# Side-chain replacements in a minibinder against a DinB-like protein

The target was a DinB-like domain-containing protein from Actinomycetota.

Target sequence: MIEASGSDPLYEFELISQELVELMDAGLPKGRSRNDGDTPEGWDSKEIVAHMAESCEFWRLNLEEGLRRPGTTIVGRPKLDEERSSRISKLSRISTTGLIDRLTLEIGKTAGLLAALEPNDLGTALMHLADGQITVSEMISKHLVAHLDEHLVQLRELEELPPTI

Starting binder: SKEEANTVRKIIFALIKFLQELGFDGKSEGQPVPKKADLTPNEKIILKTAEIIFKLAEILKALT

Predicted structure:
């Protein structure tokens, strides 16, 4: 019964949430991500989880406002936004257990919002800063689900570095 | 007014298209914390343009 169609972002969120919870229950991976020239040392698992938690909350609040004020809400942000960077940086400094609890909390809040959507809410139009007009369904798929999946992949790529000779 | 609101929407759309011409593609969430000290000229313009778009969104809210 849990077969993803190409247009069921609520089901896809459920799947990615379960994968994230399972990864966190097994223990956060060690190591650092591979990154571009702007951040050659990469990101550790705490930085990635902090970003995921902050991002989950950001998109939930964007969805709530967009549903409250359709047609006038602009959603999204640049990655170089100072407040985004400040929130992620502060979050990344709490304990590993605290970060796991925070991401779990934000996933739960987002699941609650998605479960409360009425049948027509998925078609509601939003204005996205980069994409222009999109639907709530498209925003969930692209900016929540796919984004979390990208970071799940990133976390899985944090394998221990080979022994230094 | 409805006419004023439509004008503001057109300006917002034009600014969003301007961001696309500068290479802003909306995939800015790919890194947890940017570690650059200095912004390029294009990055500064992108941040300022986004600020203007959100100020215009507040004006649009007041007009509707």
């Amino acid at each position: 019964m849990i077969e993803a169609s190409g247009s069921d972002p609520l089901y896809e969120f459920e799947l990615i949430s379960q994968e994230l919870v399972e990864l966190m229950d097994a223990g956060l991976p060690k190591g650092r991500s591979r990154n571009d020239g702007d951040t050659p040392e990469g990101w550790d698992s705490k930085e990635i989880v902090a970003h995921m938690a902050e991002s989950c909350e950001f998109w939930r609040l964007n969805l709530e406002e967009g549903l409250r004020r359709p047609g006038t809400t602009i959603v999204g942000r640049p990655k170089l936004d100072e407040e985004r960077s400040s929130r992620i940086s502060k979050l990344s400094r709490i304990s590993t257990t605290g970060l796991i609890d925070r991401l779990t909390l934000e996933i739960g809040k987002t699941a609650g919002l998605l479960a409360a959507l009425e049948p027509n809410d998925l078609g509601t139009a939003l204005m996205h800063l980069a994409d222009g007009q999109i639907t709530v369904s498209e925003m969930i798929s692209k900016h929540l689900v796919a984004h979390l999946d990208e970071h799940l992949v990133q976390l899985r790529e944090l394998e221990e570095l080979p022994p230094t000779i | 007014s409805k006419e004023e609101a439509n004008t503001v929407r057109k300006i917002i759309f034009a600014l969003i298209k301007f961001l696309q011409e500068l290479g802003f593609d909306g995939k800015s969430e790919g890194q947890p914390v940017p570690k650059k000290a200095d912004l390029t000229p294009n990055e500064k313009i992108i941040l300022k343009t986004a600020e203007i778009i959100f100020k215009l969104a507040e004006i649009l809210k007041a007009l509707t």

All structures and outcomes were computed, not measured experimentally.

## Trial 1

Gly30Asn and Val33Thr replaced a binder helix 2 glycine that grazed target His151 and a loop valine resting on target Ile88. The predicted verdict was a loss. The variant could not be placed reliably, leaving the cause unresolved, and the starting design remained the baseline.

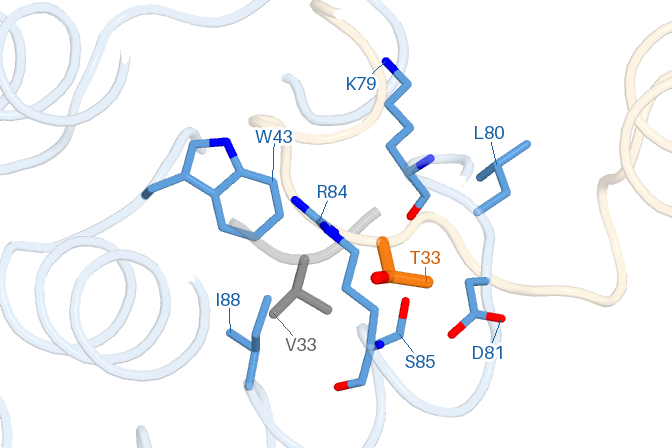
Val33Thr overlaid on the baseline pose near target Arg84 and Ile88, with the old side chain gray, the new one orange and target residues blue. Only one of the repeated predictions is pictured each time, with dashes for its possible hydrogen bonds; a bond that most other predictions lack is treated as absent in the text.

## Trial 2

Ile53Phe and Thr64Tyr altered binder helix 3, where Ile53 met target Ile74 and Leu129, and the C-terminus, which touched target Thr72. The predicted binding outlook was strongly negative. No dependable pose emerged; either aromatic ring may have been too bulky.

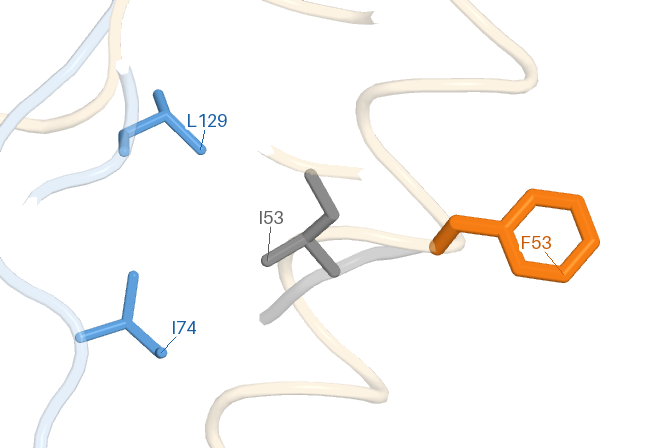
Ile53Phe overlaid on the baseline pose beside target Ile74 and Leu129.

## Trial 3

Glu43Arg reversed a binder helix 3 charge beside target Leu80, and Thr64Val removed the hydroxyl of the residue touching target Thr72. The pair was expected to weaken the complex greatly. Its placement was uncertain, though the arginine might have repelled nearby target Lys79.

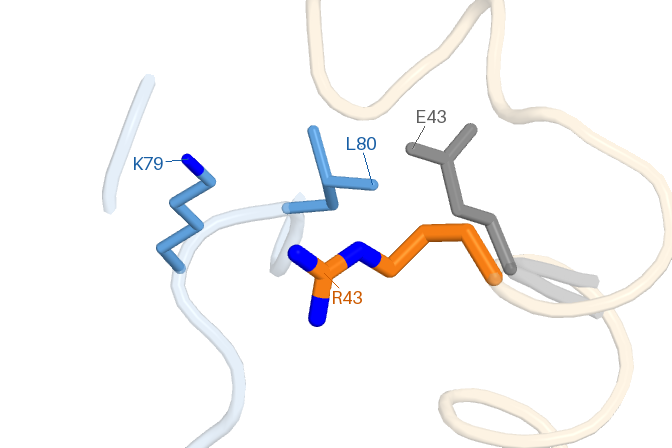
Glu43Arg overlaid on the baseline pose near target Lys79 and Leu80.

## Trial 4

Gln20His changed a binder helix 1 residue hydrogen-bonded to the target Ala130 backbone, while Val33Ala shortened the side chain against target Ile88. The variant was predicted to bind far less tightly than the baseline. No reliable pose was found. Histidine may not have reproduced the hydrogen bond, and alanine offered less packing surface.

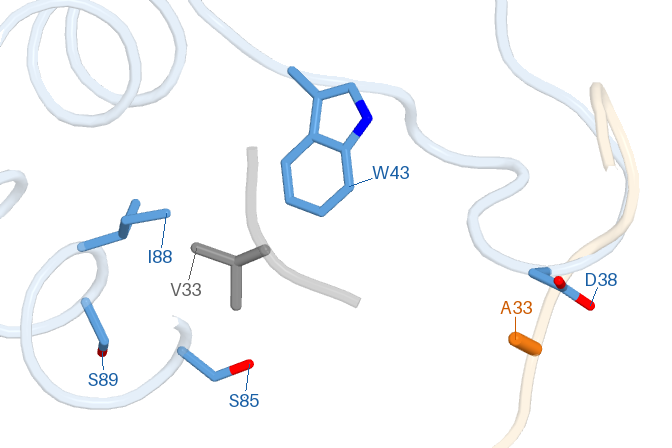
Val33Ala overlaid on the baseline pose near target Trp43 and Ile88.

## Trial 5

Gln31Thr replaced a binder loop residue that lay against target Trp43 and hydrogen-bonded to Asp36 and, through its backbone, Arg84. Leu47Met altered a helix 3 contact with target Pro78 and Leu80. Once both were introduced, the modelled interaction was about as strong, and the baseline was retained. Met47 kept both contacts, while Thr31 only brushed the target, suggesting that the glutamine was dispensable.

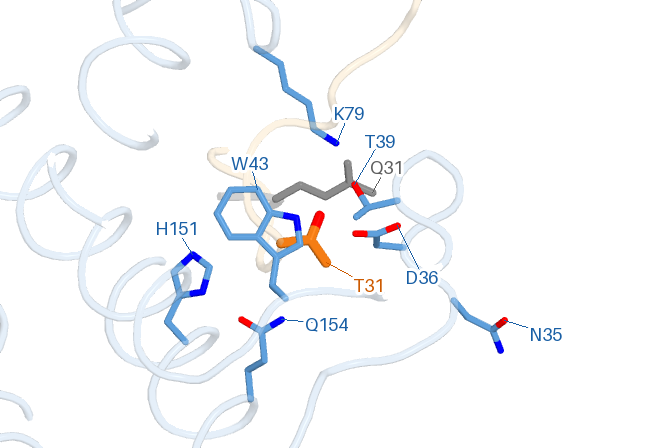
Gln31Thr with target Asp36, Trp43 and Lys79.

## Trial 6

Ser28Ile replaced a binder helix 2 serine that touched target Pro78 and Lys79 and hydrogen-bonded to the Arg77 backbone. Lys61Tyr changed a helix 3 contact with target Arg69. The computed verdict was a large loss. The pose was unresolved, but isoleucine lacks serine's hydroxyl and may have crowded the target loop.

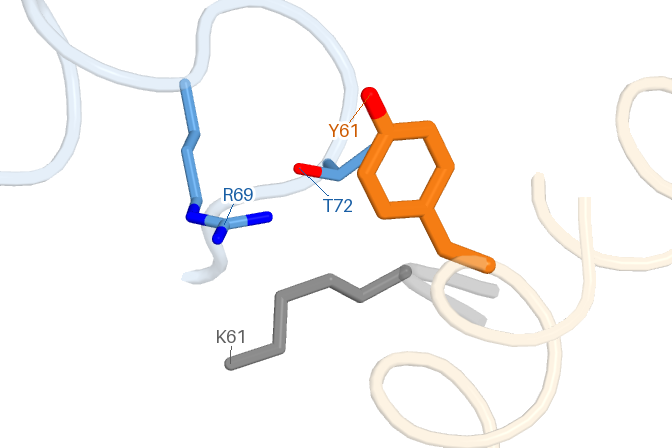
Lys61Tyr overlaid on the baseline pose near target Arg69 and Thr72.

## Trial 7

Gly26Pro and Glu29Leu both fell in binder helix 2. Gly26 skimmed target His128, Ala130 and His143, while Glu29 formed salt bridges with target Arg77 and Arg84 and backbone hydrogen bonds to His51 and His147. The predicted outlook was strongly negative. No trustworthy pose resulted. Leucine could not form the salt bridges, and proline may have distorted the helix.

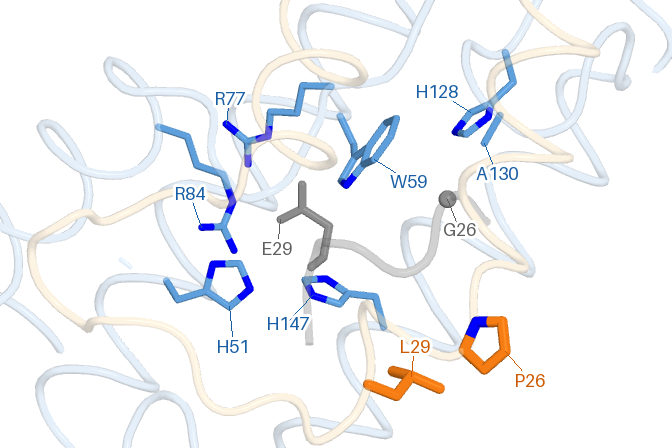
Glu29Leu and Gly26Pro overlaid on the baseline pose among target Arg77, Arg84 and His128.

## Trial 8

Phe24Tyr and Pro34Ala changed binder loop residues lying, respectively, against target Pro78, Leu129 and Ala130 and against Leu80. They were expected to weaken the complex. The pose was uncertain; the hydroxyl may have suited its nonpolar surroundings poorly, or losing proline may have loosened the loop.

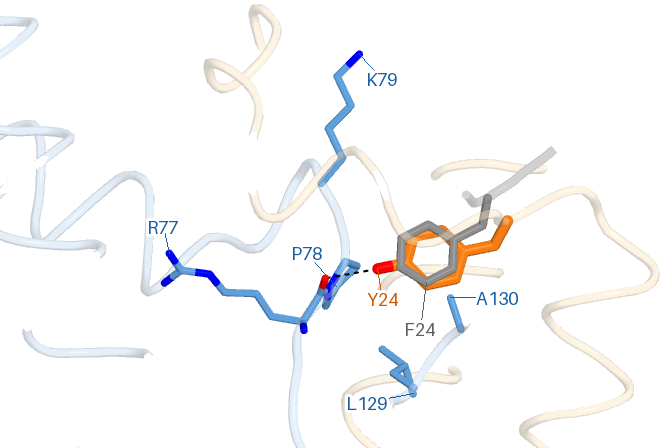
Phe24Tyr with target Pro78, Leu129 and Ala130.

## Trial 9

Phe24Trp enlarged the same binder ring, and Gln31Val replaced the residue contacting target Asp36, Trp43 and Arg84. Predicted binding was less tight than the baseline's, with no reliable pose. Because similarly shaped threonine had been tolerated at position 31, the larger ring was the likelier cause.

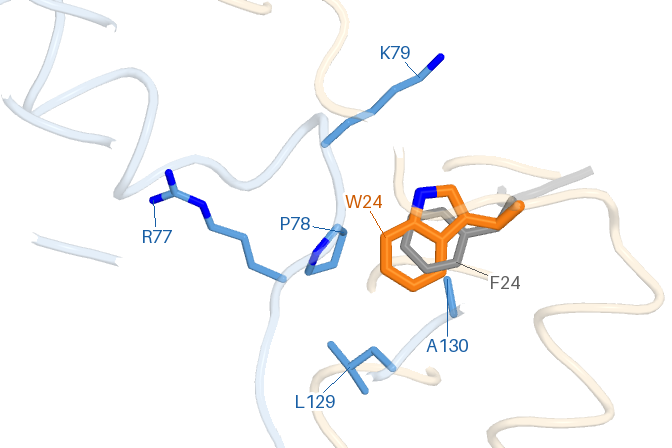
Phe24Trp with target Pro78, Leu129 and Ala130.

## Trial 10

Gly26Ser added a side chain to the binder near target His128, Ala130 and His143. Ala50Gln lengthened a helix 3 residue resting on target Pro78 and Leu129. With both introduced, the modelled interaction strengthened greatly, and this variant became the baseline.

Gln50 lay against target Pro78 and Lys79 and hydrogen-bonded to the Lys79 backbone, whereas Ser26 made only glancing contacts. The binder shifted: its Arg9 gained a hydrogen bond to the target Gly71 backbone and its Phe13 reached target Gly132 and Gln133, while some hydrophobic contacts lapsed. Glutamine's long, polar side chain plausibly anchored the target loop, although neither replacement was tested alone.

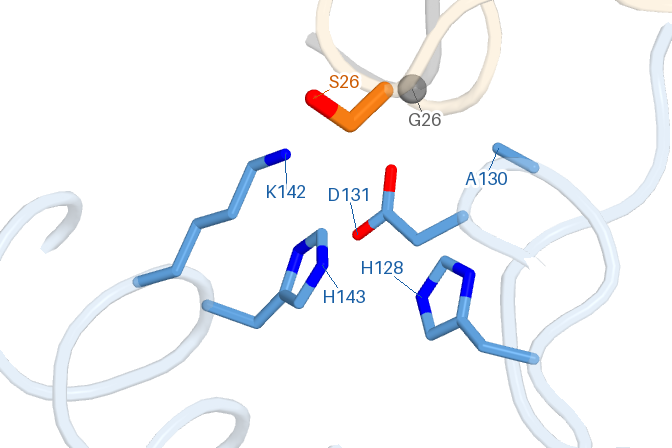
Gly26Ser with target Ala130, Asp131, Lys142 and His143.

## Trial 11

Gln31Glu and Lys36Glu made the binder loop more acidic. Gln31 now only grazed target Asp38 and Arg84, and Lys36 had no persistent partner. The predicted verdict was neutral, and the baseline stood. Glu31 approached the like-charged target Asp38 and Glu36 remained free, suggesting that both sites were too peripheral to matter much.

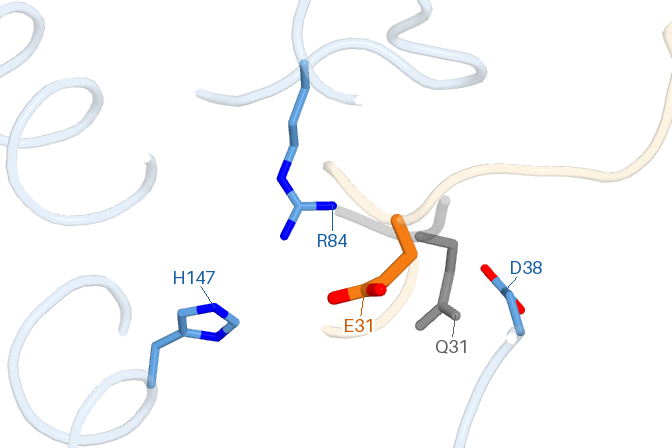
Gln31Glu with target Asp38, Arg84 and His147.

## Trial 12

Ile53Val and Phe54Leu shrank two binder helix 3 residues that covered target Ile74 and Leu129, with Phe54 also reaching Pro78. The predicted outlook was strongly negative. Val53 retained only Leu129 and Leu54 scarcely reached Pro78, so the smaller side chains probably left this hydrophobic patch underfilled.

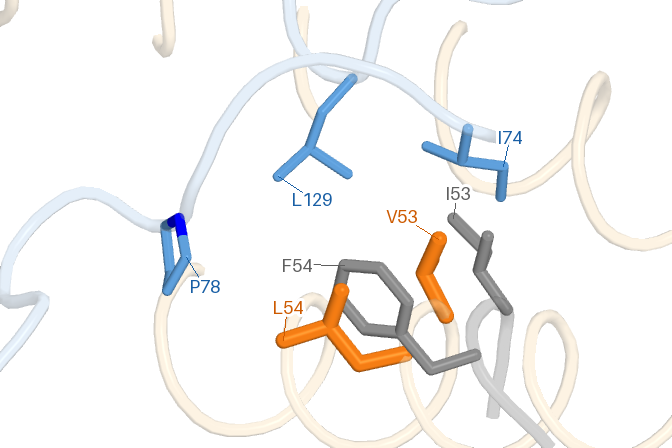
Phe54Leu and Ile53Val with target Ile74, Pro78 and Leu129.

## Trial 13

Gly30Asn replaced a binder glycine whose backbone now hydrogen-bonded to target Arg84, and Leu47Val shortened a contact with target Lys79 and Leu80. The pair was expected to strengthen the complex and became the baseline.

Val47 preserved both contacts. Asn30 lay against target His147 and His151 and hydrogen-bonded to Glu150, His151 and the His147 backbone. Its amide, both donor and acceptor, plausibly suited this polar helix face. Gly30Asn had fared worse in trial 1, however, so any benefit probably depended on the shifted pose or the accompanying replacement.

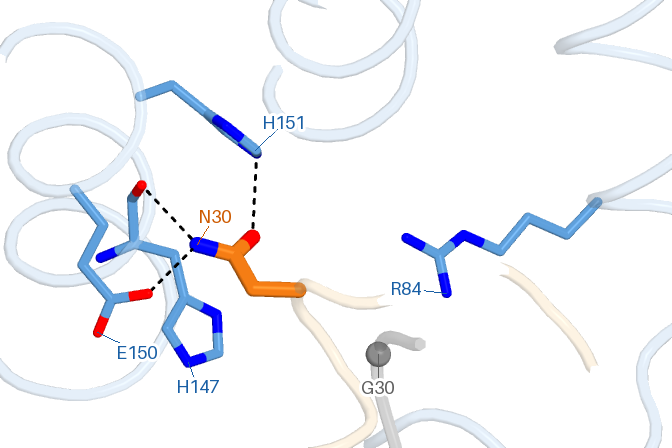
Gly30Asn with target Arg84, His147, Glu150 and His151, the old binder overlaid on the new pose.

## Trial 14

Phe24Asp removed the binder ring against target Lys79, Leu129 and Ala130, and Glu43Val removed a salt bridge to Lys79. The variant was predicted to bind far less tightly than the baseline. It had no dependable pose, perhaps because hydrophobic packing and charge pairing were lost together.

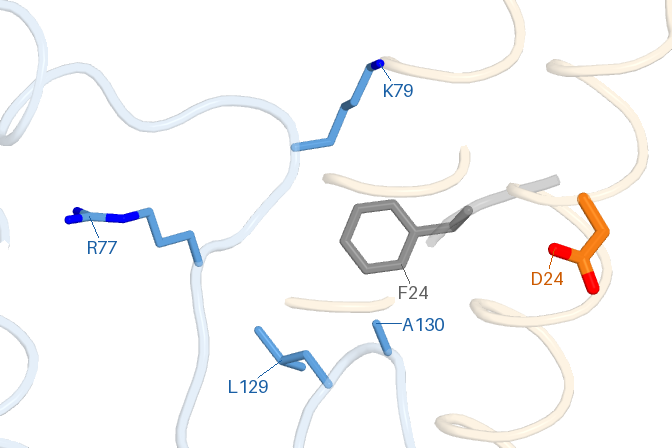
Phe24Asp overlaid on the baseline pose near target Lys79, Leu129 and Ala130.

## Trial 15

Glu43Gln neutralized the binder's partner for target Lys79, and Phe54Tyr added a hydroxyl to the ring on target Ile74 and Leu129. Once they were introduced, the modelled interaction weakened. Gln43 still touched Lys79 but formed no salt bridge, and Tyr54 merely skimmed target Gly76, Pro78 and Leu129. Either change could have been responsible.

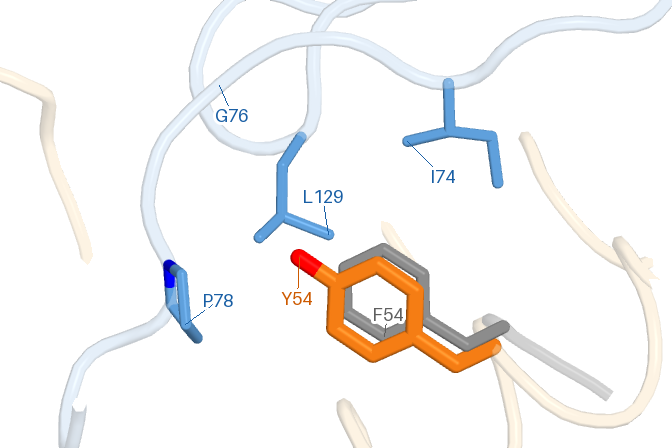
Phe54Tyr with target Ile74, Gly76, Pro78 and Leu129.

## Trial 16

Glu29Ala truncated a binder residue that lay against target Trp59, Arg77 and His147 and hydrogen-bonded to His128 and His143. Phe54Leu again shrank the contact with target Ile74 and Leu129. The computed verdict was a loss. Ala29 sat instead by target His147, Glu150 and His151, and Leu54 had no lasting contact. Both were probably too small to reach the former partners.

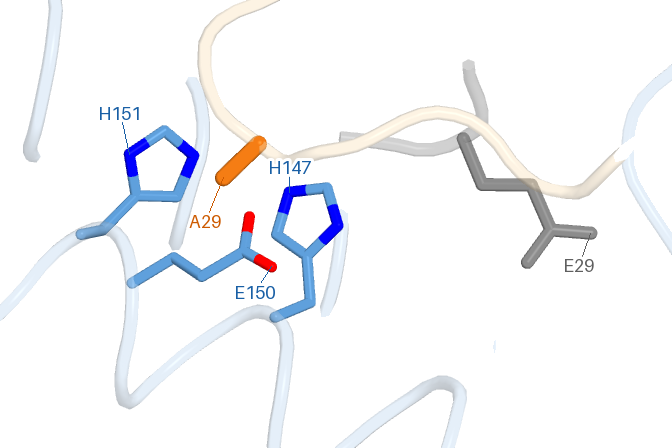
Glu29Ala with target His147, Glu150 and His151, the old binder overlaid on the new pose.

## Trial 17

Lys10Ala replaced a binder helix 1 residue without a steady partner, and Val33Thr altered the loop contact with target Leu80, Asp81 and Arg84. The predicted outlook was neutral, so neither was kept. Ala10 stayed clear of the target. Thr33 added hydrogen bonds to target Arg84, Ser85 and the Asp81 backbone, which perhaps only repaid the cost of removing water from its hydroxyl.

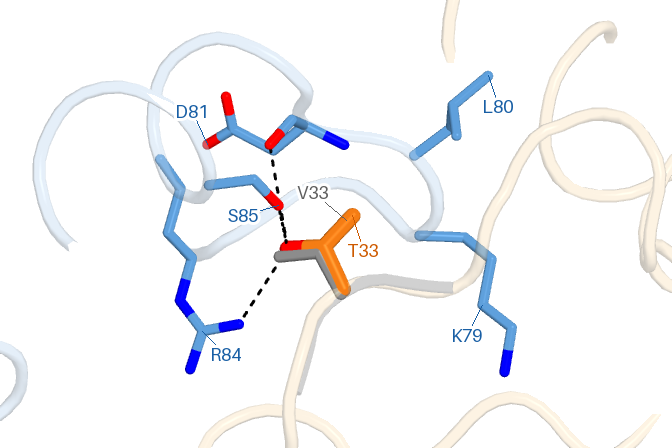
Val33Thr with target Leu80, Asp81, Arg84 and Ser85.

## Trial 18

Gln31Glu and Lys36Glu were repeated on the newer baseline, where the backbone of binder Gln31 hydrogen-bonded to target Arg84 and binder Lys36 touched target Leu80. They were expected to leave the complex's strength essentially unchanged and were not kept. Both contacts persisted, presumably because neither depended on charge.

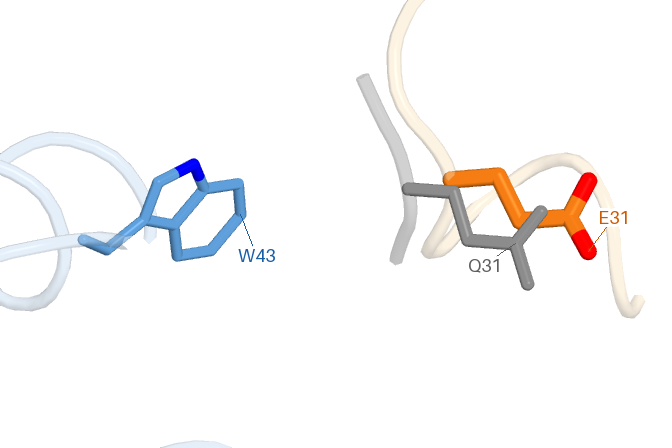
Gln31Glu with target Trp43.

## Final design and target preferences

The best design came from trial 13 and carried Gly26Ser, Gly30Asn, Leu47Val and Ala50Gln. It had a confidently modelled interface and was predicted to bind far better than the starting design.

Final binder: SKEEANTVRKIIFALIKFLQELGFDSKSENQPVPKKADLTPNEKIIVKTQEIIFKLAEILKALT

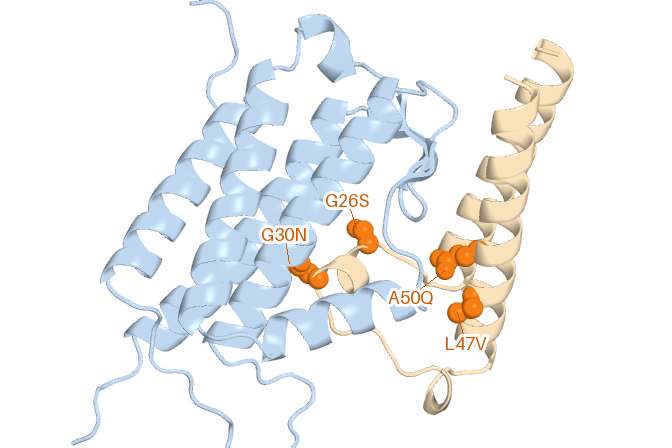
The final complex, with the target pale blue, the binder pale orange and side chains differing from the start as orange spheres.

Because replacements came in pairs, preferences at single positions were inferred. The predictions favored close-fitting hydrophobic side chains around target Ile74 and Leu129, supplied by binder Phe24, Ile53 and Phe54. Binder Ile12, Phe13 and Ile16 extended this packing along target Met127 to Gln133.

Around that patch, the predictions favored polar partners: binder Gln50 and Gln20 for the target Lys79 and Ala130 backbones, Glu43 for the Lys79 charge, Glu29 among target Arg77, His128 and His143, and Asn30 against target His147, Glu150 and His151. Binder positions 10, 31 and 36 appeared permissive, and position 47 accepted several nonpolar residues.

The predictions argued against resizing the hydrophobic residues at binder positions 24, 53 and 54, adding polar groups at 24 or 54, and removing the acid at 29 or 43.